# Covering a Tyrosine and Arginine Patch on a DUF488 Protein

The surface covered here belongs to a DUF488 domain-containing protein from Pseudomonadota. It is built mostly from loops: a stretch from Ala19 to Arg27, rich in tyrosine, proline and arginine; a second around Asn41, Phe42 and Arg43; and a third from Tyr83 to Ala85. Tyr5, on a strand, lies beside them. The surface is thus greasy and aromatic, with positive charge from its arginines and a negative charge at Glu84.

Target sequence: MKTSYFAKYKNGDGAISIATYPPRYLRGKIVSYPPLAPQFNFRIPYDEYVVKYQEQLSKLDPQKVWDDLHQLANGAEPVLLCYEAPPFDKVNFCHRFMAAEWLEKELGAKIIEWTPNTYQYKDWK

The binder is a 65-residue helical miniprotein.

Starting binder sequence: MSAFLRRFLAQFSPDDRRFFERNFNRLRRRYSEDTADNIVYQIAKYLKAGGSRADAREMFEDILQ

Backbone model:
Amino acid sequence: MKTSYFAKYKNGDGAISIATYPPRYLRGKIVSYPPLAPQFNFRIPYDEYVVKYQEQLSKLDPQKVWDDLHQLANGAEPVLLCYEAPPFDKVNFCHRFMAAEWLEKELGAKIIEWTPNTYQYKDWK
Amino acid sequence: MSAFLRRFLAQFSPDDRRFFERNFNRLRRRYSEDTADNIVYQIAKYLKAGGSRADAREMFEDILQ
């Protein structure tokens, strides 16, 4: 499973939007997975955002989320999409790396950002 | 438009800020201020990430349909 952003991966196989307002005009082929989209006001500072998103994730079954994502990808590797381009910090951040860290922690999964330049969420501080 | 969004949009050109303000006002005809702020914020992040102005326009049109 990988992560990316709409401006980079909008037409790729296995694309799954986890944005609250996904760009459906991008060929109508981008399916959505709403349980991983922020269900709170996300115009807030990073530290508050992390707390709210972790609370949202705590209500989910990580194995069910994993299985749902693979079913939506329909035989392709799932690629979770939202808007922000790396590199990330406390000003420029996206819930997709929080979802990735959660799945890695709960399931032992390996998740990387799909880019020409390798970038891993584990190396961000 | 919220103060948070105005501060975020300050990094964009005057033309882009006008584009976002026009679409915010269009969204406010159908959506709350909080919802319109969130929509504009996400689409502005698309532009910041290297997305096209044409794509951003289409995103607004899809939501306004």

In the starting model, the binder's helix 3 supplied most of the contacts. Its Asp34, Asp37 and Asn38 met target Arg43, Tyr41 lay against Phe42 and Arg43, Gln42 reached Tyr21, and Tyr46 and Ala49 sat deeper, near Phe6 and Tyr5. Helix 4 added Asp55, Met59 and Asp62 around Tyr25. Every structure and every binding effect described here was computed; none was measured at the bench.

In each round, substitutions were made in the template, the best design so far. The first template was the starting binder.

## Round 1: Lys45 to Ala

The predicted outcome of Lys45 to Ala for engagement of the target was essentially no change, so the template stayed as it was. Binder Lys45, on helix 3, had formed a salt bridge with target Glu84. Ala45 made only slight contact with Tyr83 and Glu84, and binder Asp34 lost its salt bridge with Arg43. Binder Tyr41, however, gained a hydrogen bond to Glu84, which may have offset the losses.

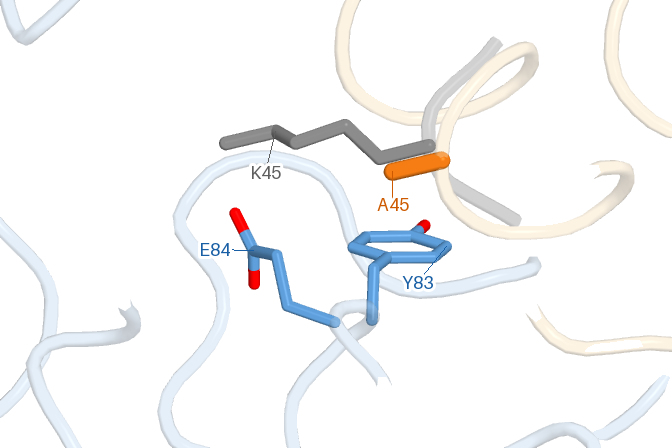
Lys45 to Ala near target Tyr83 and Glu84, with the old side chain in gray, the new one in orange and the target's residues in blue. The close-ups each come from a single predicted structure, whose polar contacts are dashed; the discussion ignores those that don't recur across predictions.

## Round 2: Asp34 to Asn

The predicted effect of Asp34 to Asn on binding was neutral, and the template was kept. Asp34, on helix 3, had formed a salt bridge with target Arg43. Asn34 has no charge but still made a hydrogen bond to the same arginine. That remaining polar contact was probably enough at this position.

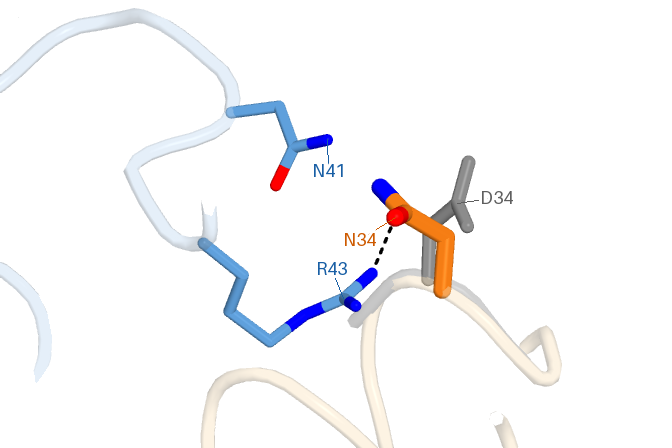
Asp34 to Asn, with target Asn41 and Arg43.

## Round 3: Ala49 to Met

Predicted change in binding for Ala49 to Met: a decrease, and a large one. The template was retained. Ala49, on helix 3, had rested against target Tyr5 and Ala85. With Met49 the model could not place the interface reliably, so no new contacts can be read from it. The likely reason is size: methionine is much bulkier than alanine, and this spot may have no room for it.

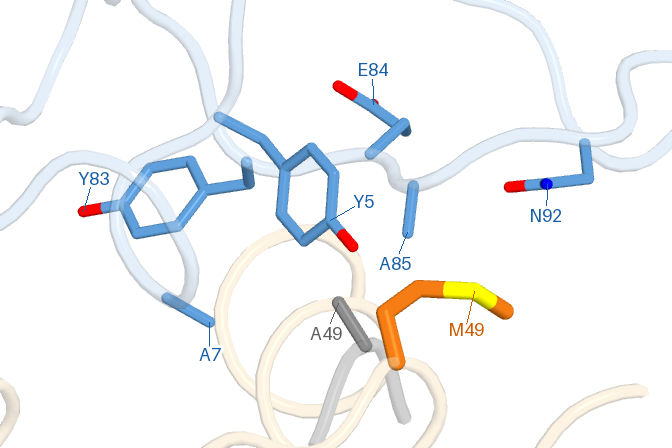
Ala49 to Met, with target Tyr5, Ala7, Tyr83, Glu84, Ala85 and Asn92.

## Round 4: Glu58 to Asp

Relative to the template, predicted binding with Glu58 to Asp persisted about unchanged, and the substitution was not carried forward. Glu58, on helix 4, had made only marginal contact with target Tyr25. The shorter Asp58 made no lasting contact, and neighboring Met59 also lost its touch on Tyr25. Since Glu58 contributed so little in this template, there was probably little to lose.

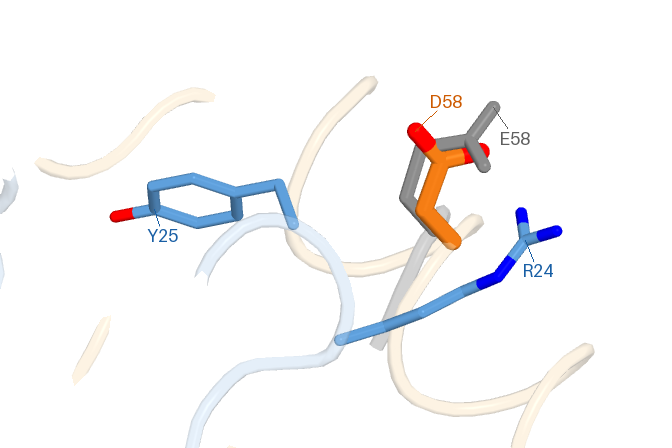
Glu58 to Asp, with target Arg24 and Tyr25.

## Round 5: Asp37 to Glu

With Asp37 to Glu, the binder was predicted to hold the target about as firmly as before, and the template did not change. Asp37, on helix 3, had both lain against target Arg43 and formed a salt bridge with it. Glu37, one carbon longer, kept the salt bridge but not the closer packing. The preserved negative charge plausibly explains the small effect.

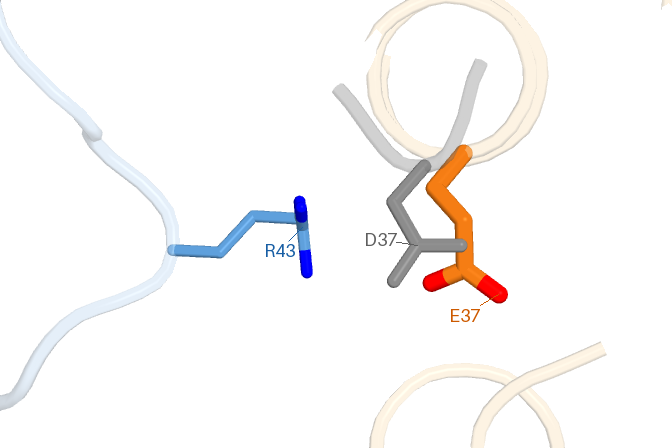
Asp37 to Glu, with target Arg43.

## Round 6: Asn38 to Met

If Asn38 to Met were adopted, the target was expected to be held more tightly; it became the new template. Asn38, on helix 3, had touched target Phe42 and Arg43 and hydrogen-bonded to the arginine. Met38 gave up that bond but spread over Tyr21, Asn41, Phe42 and Arg43. A longer, nonpolar side chain probably suits this partly aromatic surface better. Elsewhere, binder Tyr46 and Asp55 gained contact with Leu26, and Asp55 formed a salt bridge with Arg27, while Asp55 and Met59 moved off Tyr25.

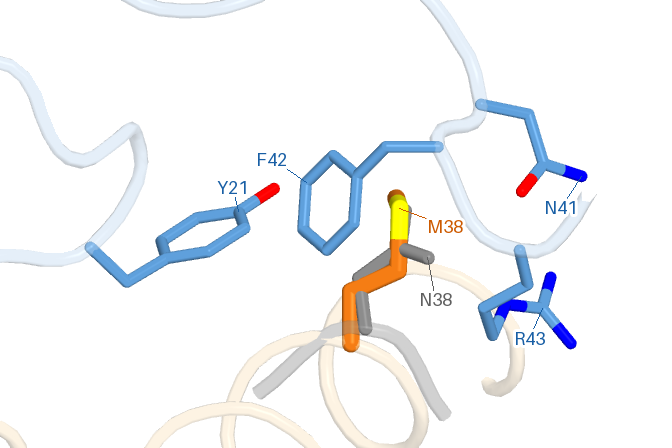
Asn38 to Met, with target Tyr21, Asn41, Phe42 and Arg43.

## Round 7: Phe4 to Glu, Met59 to Leu and Asp62 to Glu

The predicted outcome of Phe4 to Glu, Met59 to Leu and Asp62 to Glu for engagement of the target was a large loss, and the Met38 template stood. On helix 1, Phe4 had covered target Arg43, which Glu4 only grazed. On helix 4, Met59 had touched Pro23, Leu26 and Tyr83, whereas Leu59 kept only Pro23. Asp62 had bonded to Arg24 through a salt bridge and hydrogen bonds; Glu62 lay against Tyr25 instead. Binder Ser2 gained a hydrogen bond to Arg43, but Tyr41 lost Phe42. Contact thinned at all three sites, and the round cannot say which mattered most.

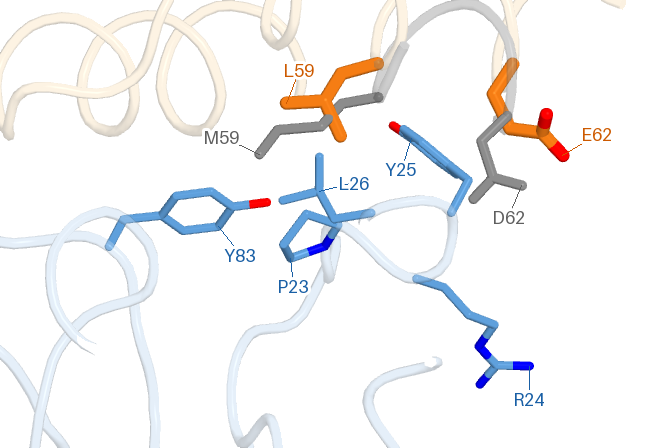
Met59 to Leu and Asp62 to Glu, with target Pro23, Arg24, Tyr25, Leu26 and Tyr83.

## Round 8: Ile39 to Val, Tyr41 to Leu and Ala49 to Ile

The predicted effect of Ile39 to Val, Tyr41 to Leu and Ala49 to Ile on binding was strongly negative, and the template was unchanged. All three residues are on helix 3. Ile39 had rested on target Tyr21, Tyr41 on Phe42 and Arg43, and Ala49 on Tyr5. The model gave no dependable placement for the variant, so its contacts are unknown. Ile49 is again bulkier than alanine, which may have contributed, but the three substitutions were not separated.

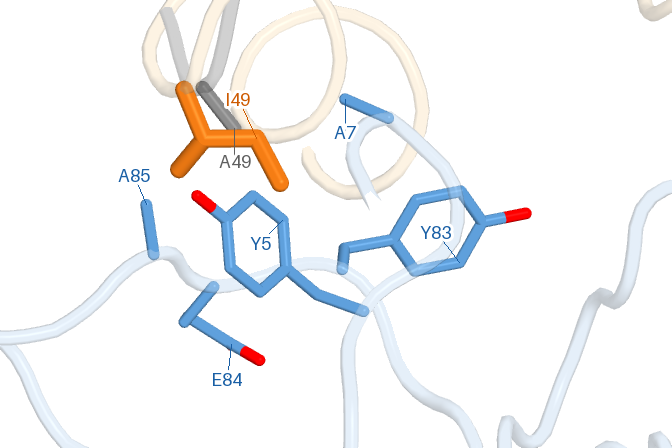
Ala49 to Ile, with the variant laid onto the earlier design's pose, beside target Tyr5, Ala7, Tyr83, Glu84 and Ala85.

## Round 9: Met59 to Ile

Predicted change in binding for Met59 to Ile: an increase. This design, carrying Met38 and Ile59, became the template. Met59, on helix 4, had touched target Pro23, Leu26 and Tyr83; Ile59 kept the first two and lost Tyr83. Binder Asp62 gained contact with Pro23. Both side chains are nonpolar, so the gain may come from isoleucine's more compact shape, though the contacts alone do not show why.

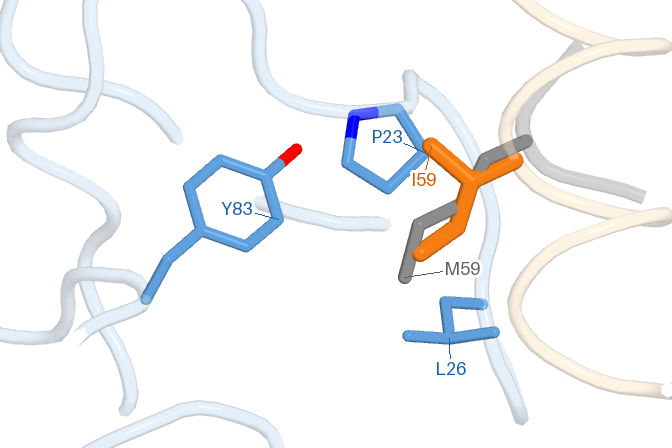
Met59 to Ile, with target Pro23, Leu26 and Tyr83.

## Round 10: Ile63 to Trp

Relative to the template, predicted binding deteriorated with Ile63 to Trp, and the substitution was set aside. Ile63, on helix 4, had only brushed target Tyr21 and Pro22. Trp63 lay against Tyr21 and Arg24, Asp55 gained a salt bridge with Lys10, and Glu58 and Asp62 reached Tyr25. In exchange, Tyr46 lost a hydrogen bond to Arg27, and Asp55 and Ile59 lost Leu26. The contacts do not clearly explain the result; more contact at one position did not mean better predicted binding.

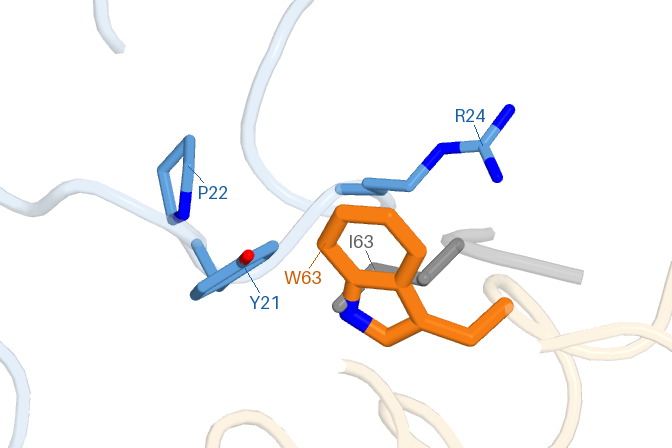
Ile63 to Trp, with target Tyr21, Pro22 and Arg24.

## Round 11: Ile39 to Met, Asp62 to Gly and Ile63 to Trp

With Ile39 to Met, Asp62 to Gly and Ile63 to Trp, the binder was predicted to hold the target more firmly, and all three entered the template. Met39, on helix 3, still lay against target Tyr21. On helix 4, Gly62 gave up Asp62's salt bridge and hydrogen bond with Arg24, while Trp63 covered Tyr21, Pro22 and Arg24 and hydrogen-bonded to the backbone of Pro22. Glu58 gained Tyr25, and Tyr46 lost its bond to Arg27. Trp63 alone had been unfavorable in round 10, so the benefit depended on its companions, perhaps because the small glycine left the tryptophan more room. Which companion mattered was not tested.

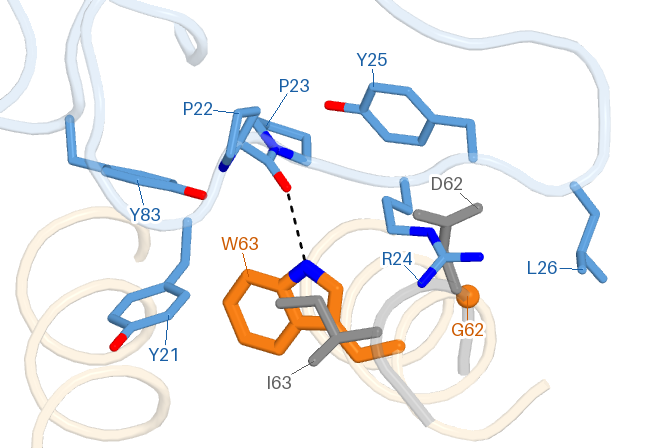
Asp62 to Gly and Ile63 to Trp, with target Tyr21, Pro22, Pro23, Arg24, Tyr25, Leu26 and Tyr83.

## Round 12: Gln42 to Asp

If Gln42 to Asp were adopted, the target was expected to be held about equally tightly; the template stayed. Gln42, on helix 3, had hydrogen-bonded to the backbone of target Tyr21 and touched Tyr21, Phe42 and Tyr83. Asp42 kept only Phe42 and Tyr83. The lost bond was apparently not critical.

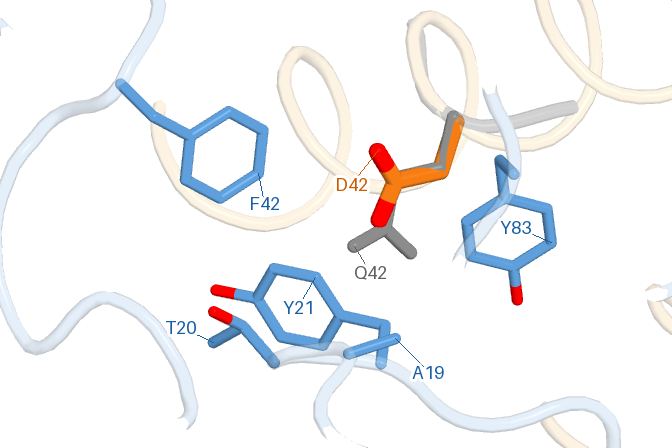
Gln42 to Asp, with target Ala19, Thr20, Tyr21, Phe42 and Tyr83.

## Round 13: Ile59 to Met

The predicted outcome of Ile59 to Met for engagement of the target was a loss, so Ile59 was kept. Both residues, on helix 4, lay against target Pro23 and Tyr25, and the listed contacts do not explain the difference. The result does agree with round 9, where the opposite exchange was favorable.

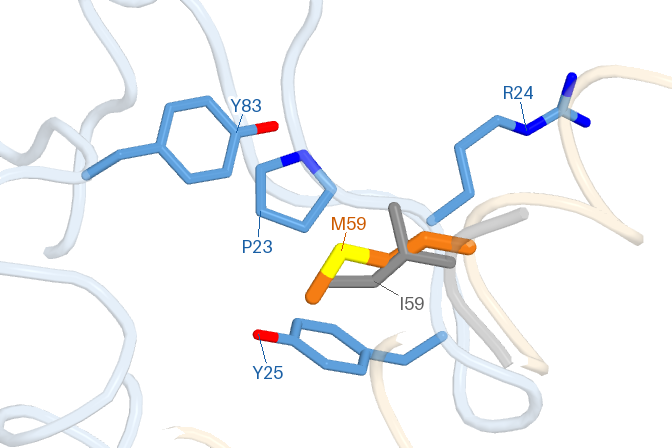
Ile59 to Met, with target Pro23, Arg24, Tyr25 and Tyr83.

## Round 14: Gln42 to Val

The predicted effect of Gln42 to Val on binding was roughly neutral, and the template was kept. Like Asp42, Val42 lost the hydrogen bond and contact with target Tyr21 but still touched Phe42 and Tyr83. Those two shared contacts may be what this position chiefly needs, since a charged and a nonpolar side chain fared alike.

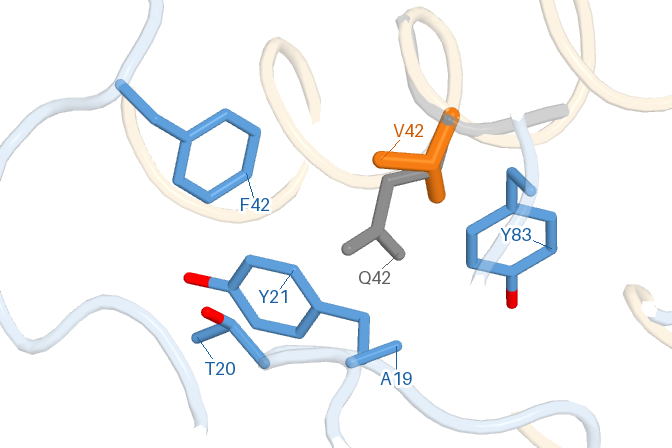
Gln42 to Val, with target Ala19, Thr20, Tyr21, Phe42 and Tyr83.

## Round 15: Met38 to Ile, Ala49 to Asn and Trp63 to Tyr

Predicted change in binding for Met38 to Ile, Ala49 to Asn and Trp63 to Tyr: a large decrease. The template was retained. Ile38 still touched target Tyr21, Phe42 and Arg43, and Tyr63 kept Trp63's contacts, including the hydrogen bond to the backbone of Pro22. Asn49 even added Glu84 and a hydrogen bond to the backbone of Tyr83. Binder Lys45 gained Tyr83, but Gln42 moved away from Tyr21 and Phe42. These contacts do not account for so large a drop, and no single substitution can be blamed.

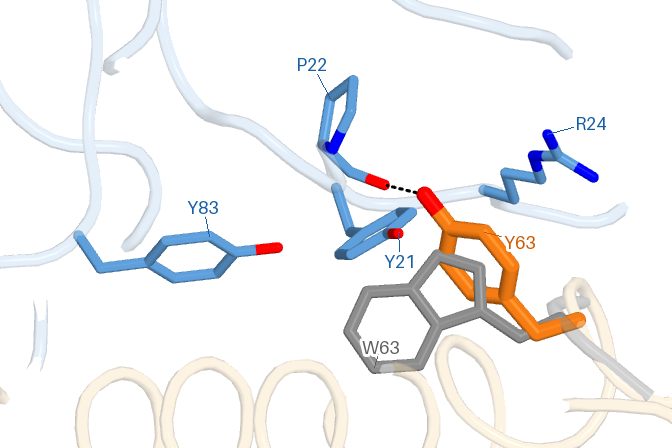
Trp63 to Tyr, with target Tyr21, Pro22, Arg24 and Tyr83.

## Round 16: Ile43 to Val, Tyr46 to Leu and Ala49 to His

Relative to the template, predicted binding deteriorated with Ile43 to Val, Tyr46 to Leu and Ala49 to His, and none was adopted. All three are on helix 3. Ile43 had scarcely met target Tyr83, and Val43 made no lasting contact. Tyr46 had covered Phe6, Ala7 and Tyr83; Leu46 kept only Tyr83. His49 exchanged Tyr5 for Asn92 while keeping Ala85. Losing the aromatic ring at 46 may have hurt, but the effects were not separated.

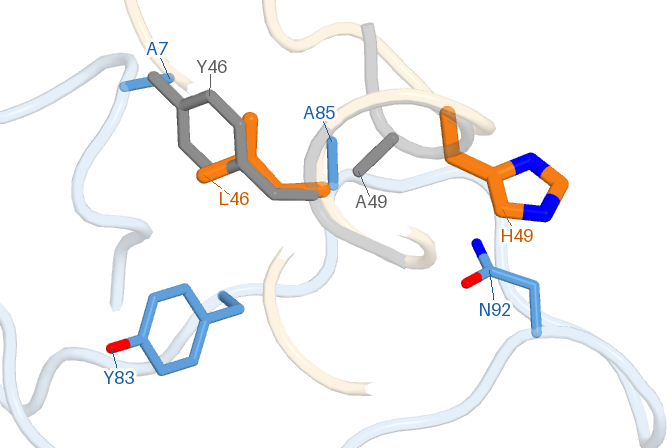
Tyr46 to Leu and Ala49 to His, with the old binder laid onto the new pose, beside target Ala7, Tyr83, Ala85 and Asn92.

## The Final Design

The best design was the template set in round 11. It differs from the start by Asn38 to Met, Ile39 to Met, Met59 to Ile, Asp62 to Gly and Ile63 to Trp, and its predicted binding was far better.

Final binder sequence: MSAFLRRFLAQFSPDDRRFFERNFNRLRRRYSEDTADMMVYQIAKYLKAGGSRADAREIFEGWLQ

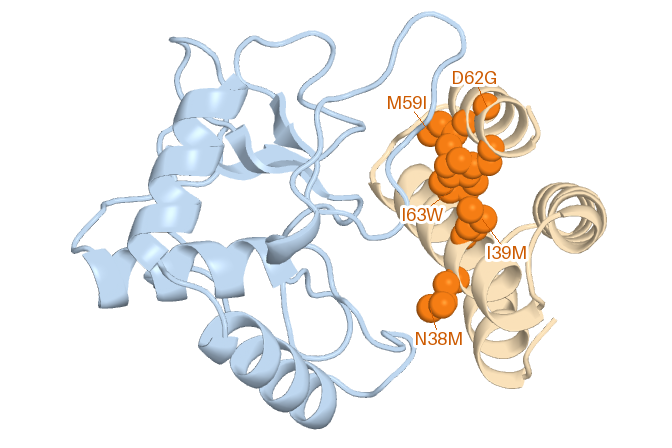
The whole final complex, with the target in pale blue, the binder in pale orange and the side chains that differ from the start as orange spheres.

## What This Target Wants from a Binder

The predictions favor a nonpolar helix 3 face against Tyr21, Phe42 and Arg43. Methionine at 38 was the clearest gain there, while methionine at 39 was supported only as part of a trio. On helix 4, isoleucine at 59 was preferred to methionine in both directions of the exchange. Tryptophan at 63 was favored only alongside Met39 and Gly62, and was unfavorable alone.

Position 49 seems best left as alanine. Methionine there was strongly unfavorable by itself, and isoleucine, asparagine and histidine each appeared in losing combinations. Tyrosines at 41 and 46 are sensible to keep, though they were replaced only in groups.

The polar rim looked more forgiving. Asn34, Glu37 and Ala45 were each about neutral, as were Asp42 and Val42. Those single tests do not show that several polar contacts could be removed together. The main things to avoid are bulk at position 49 and judging a substitution by its contacts alone.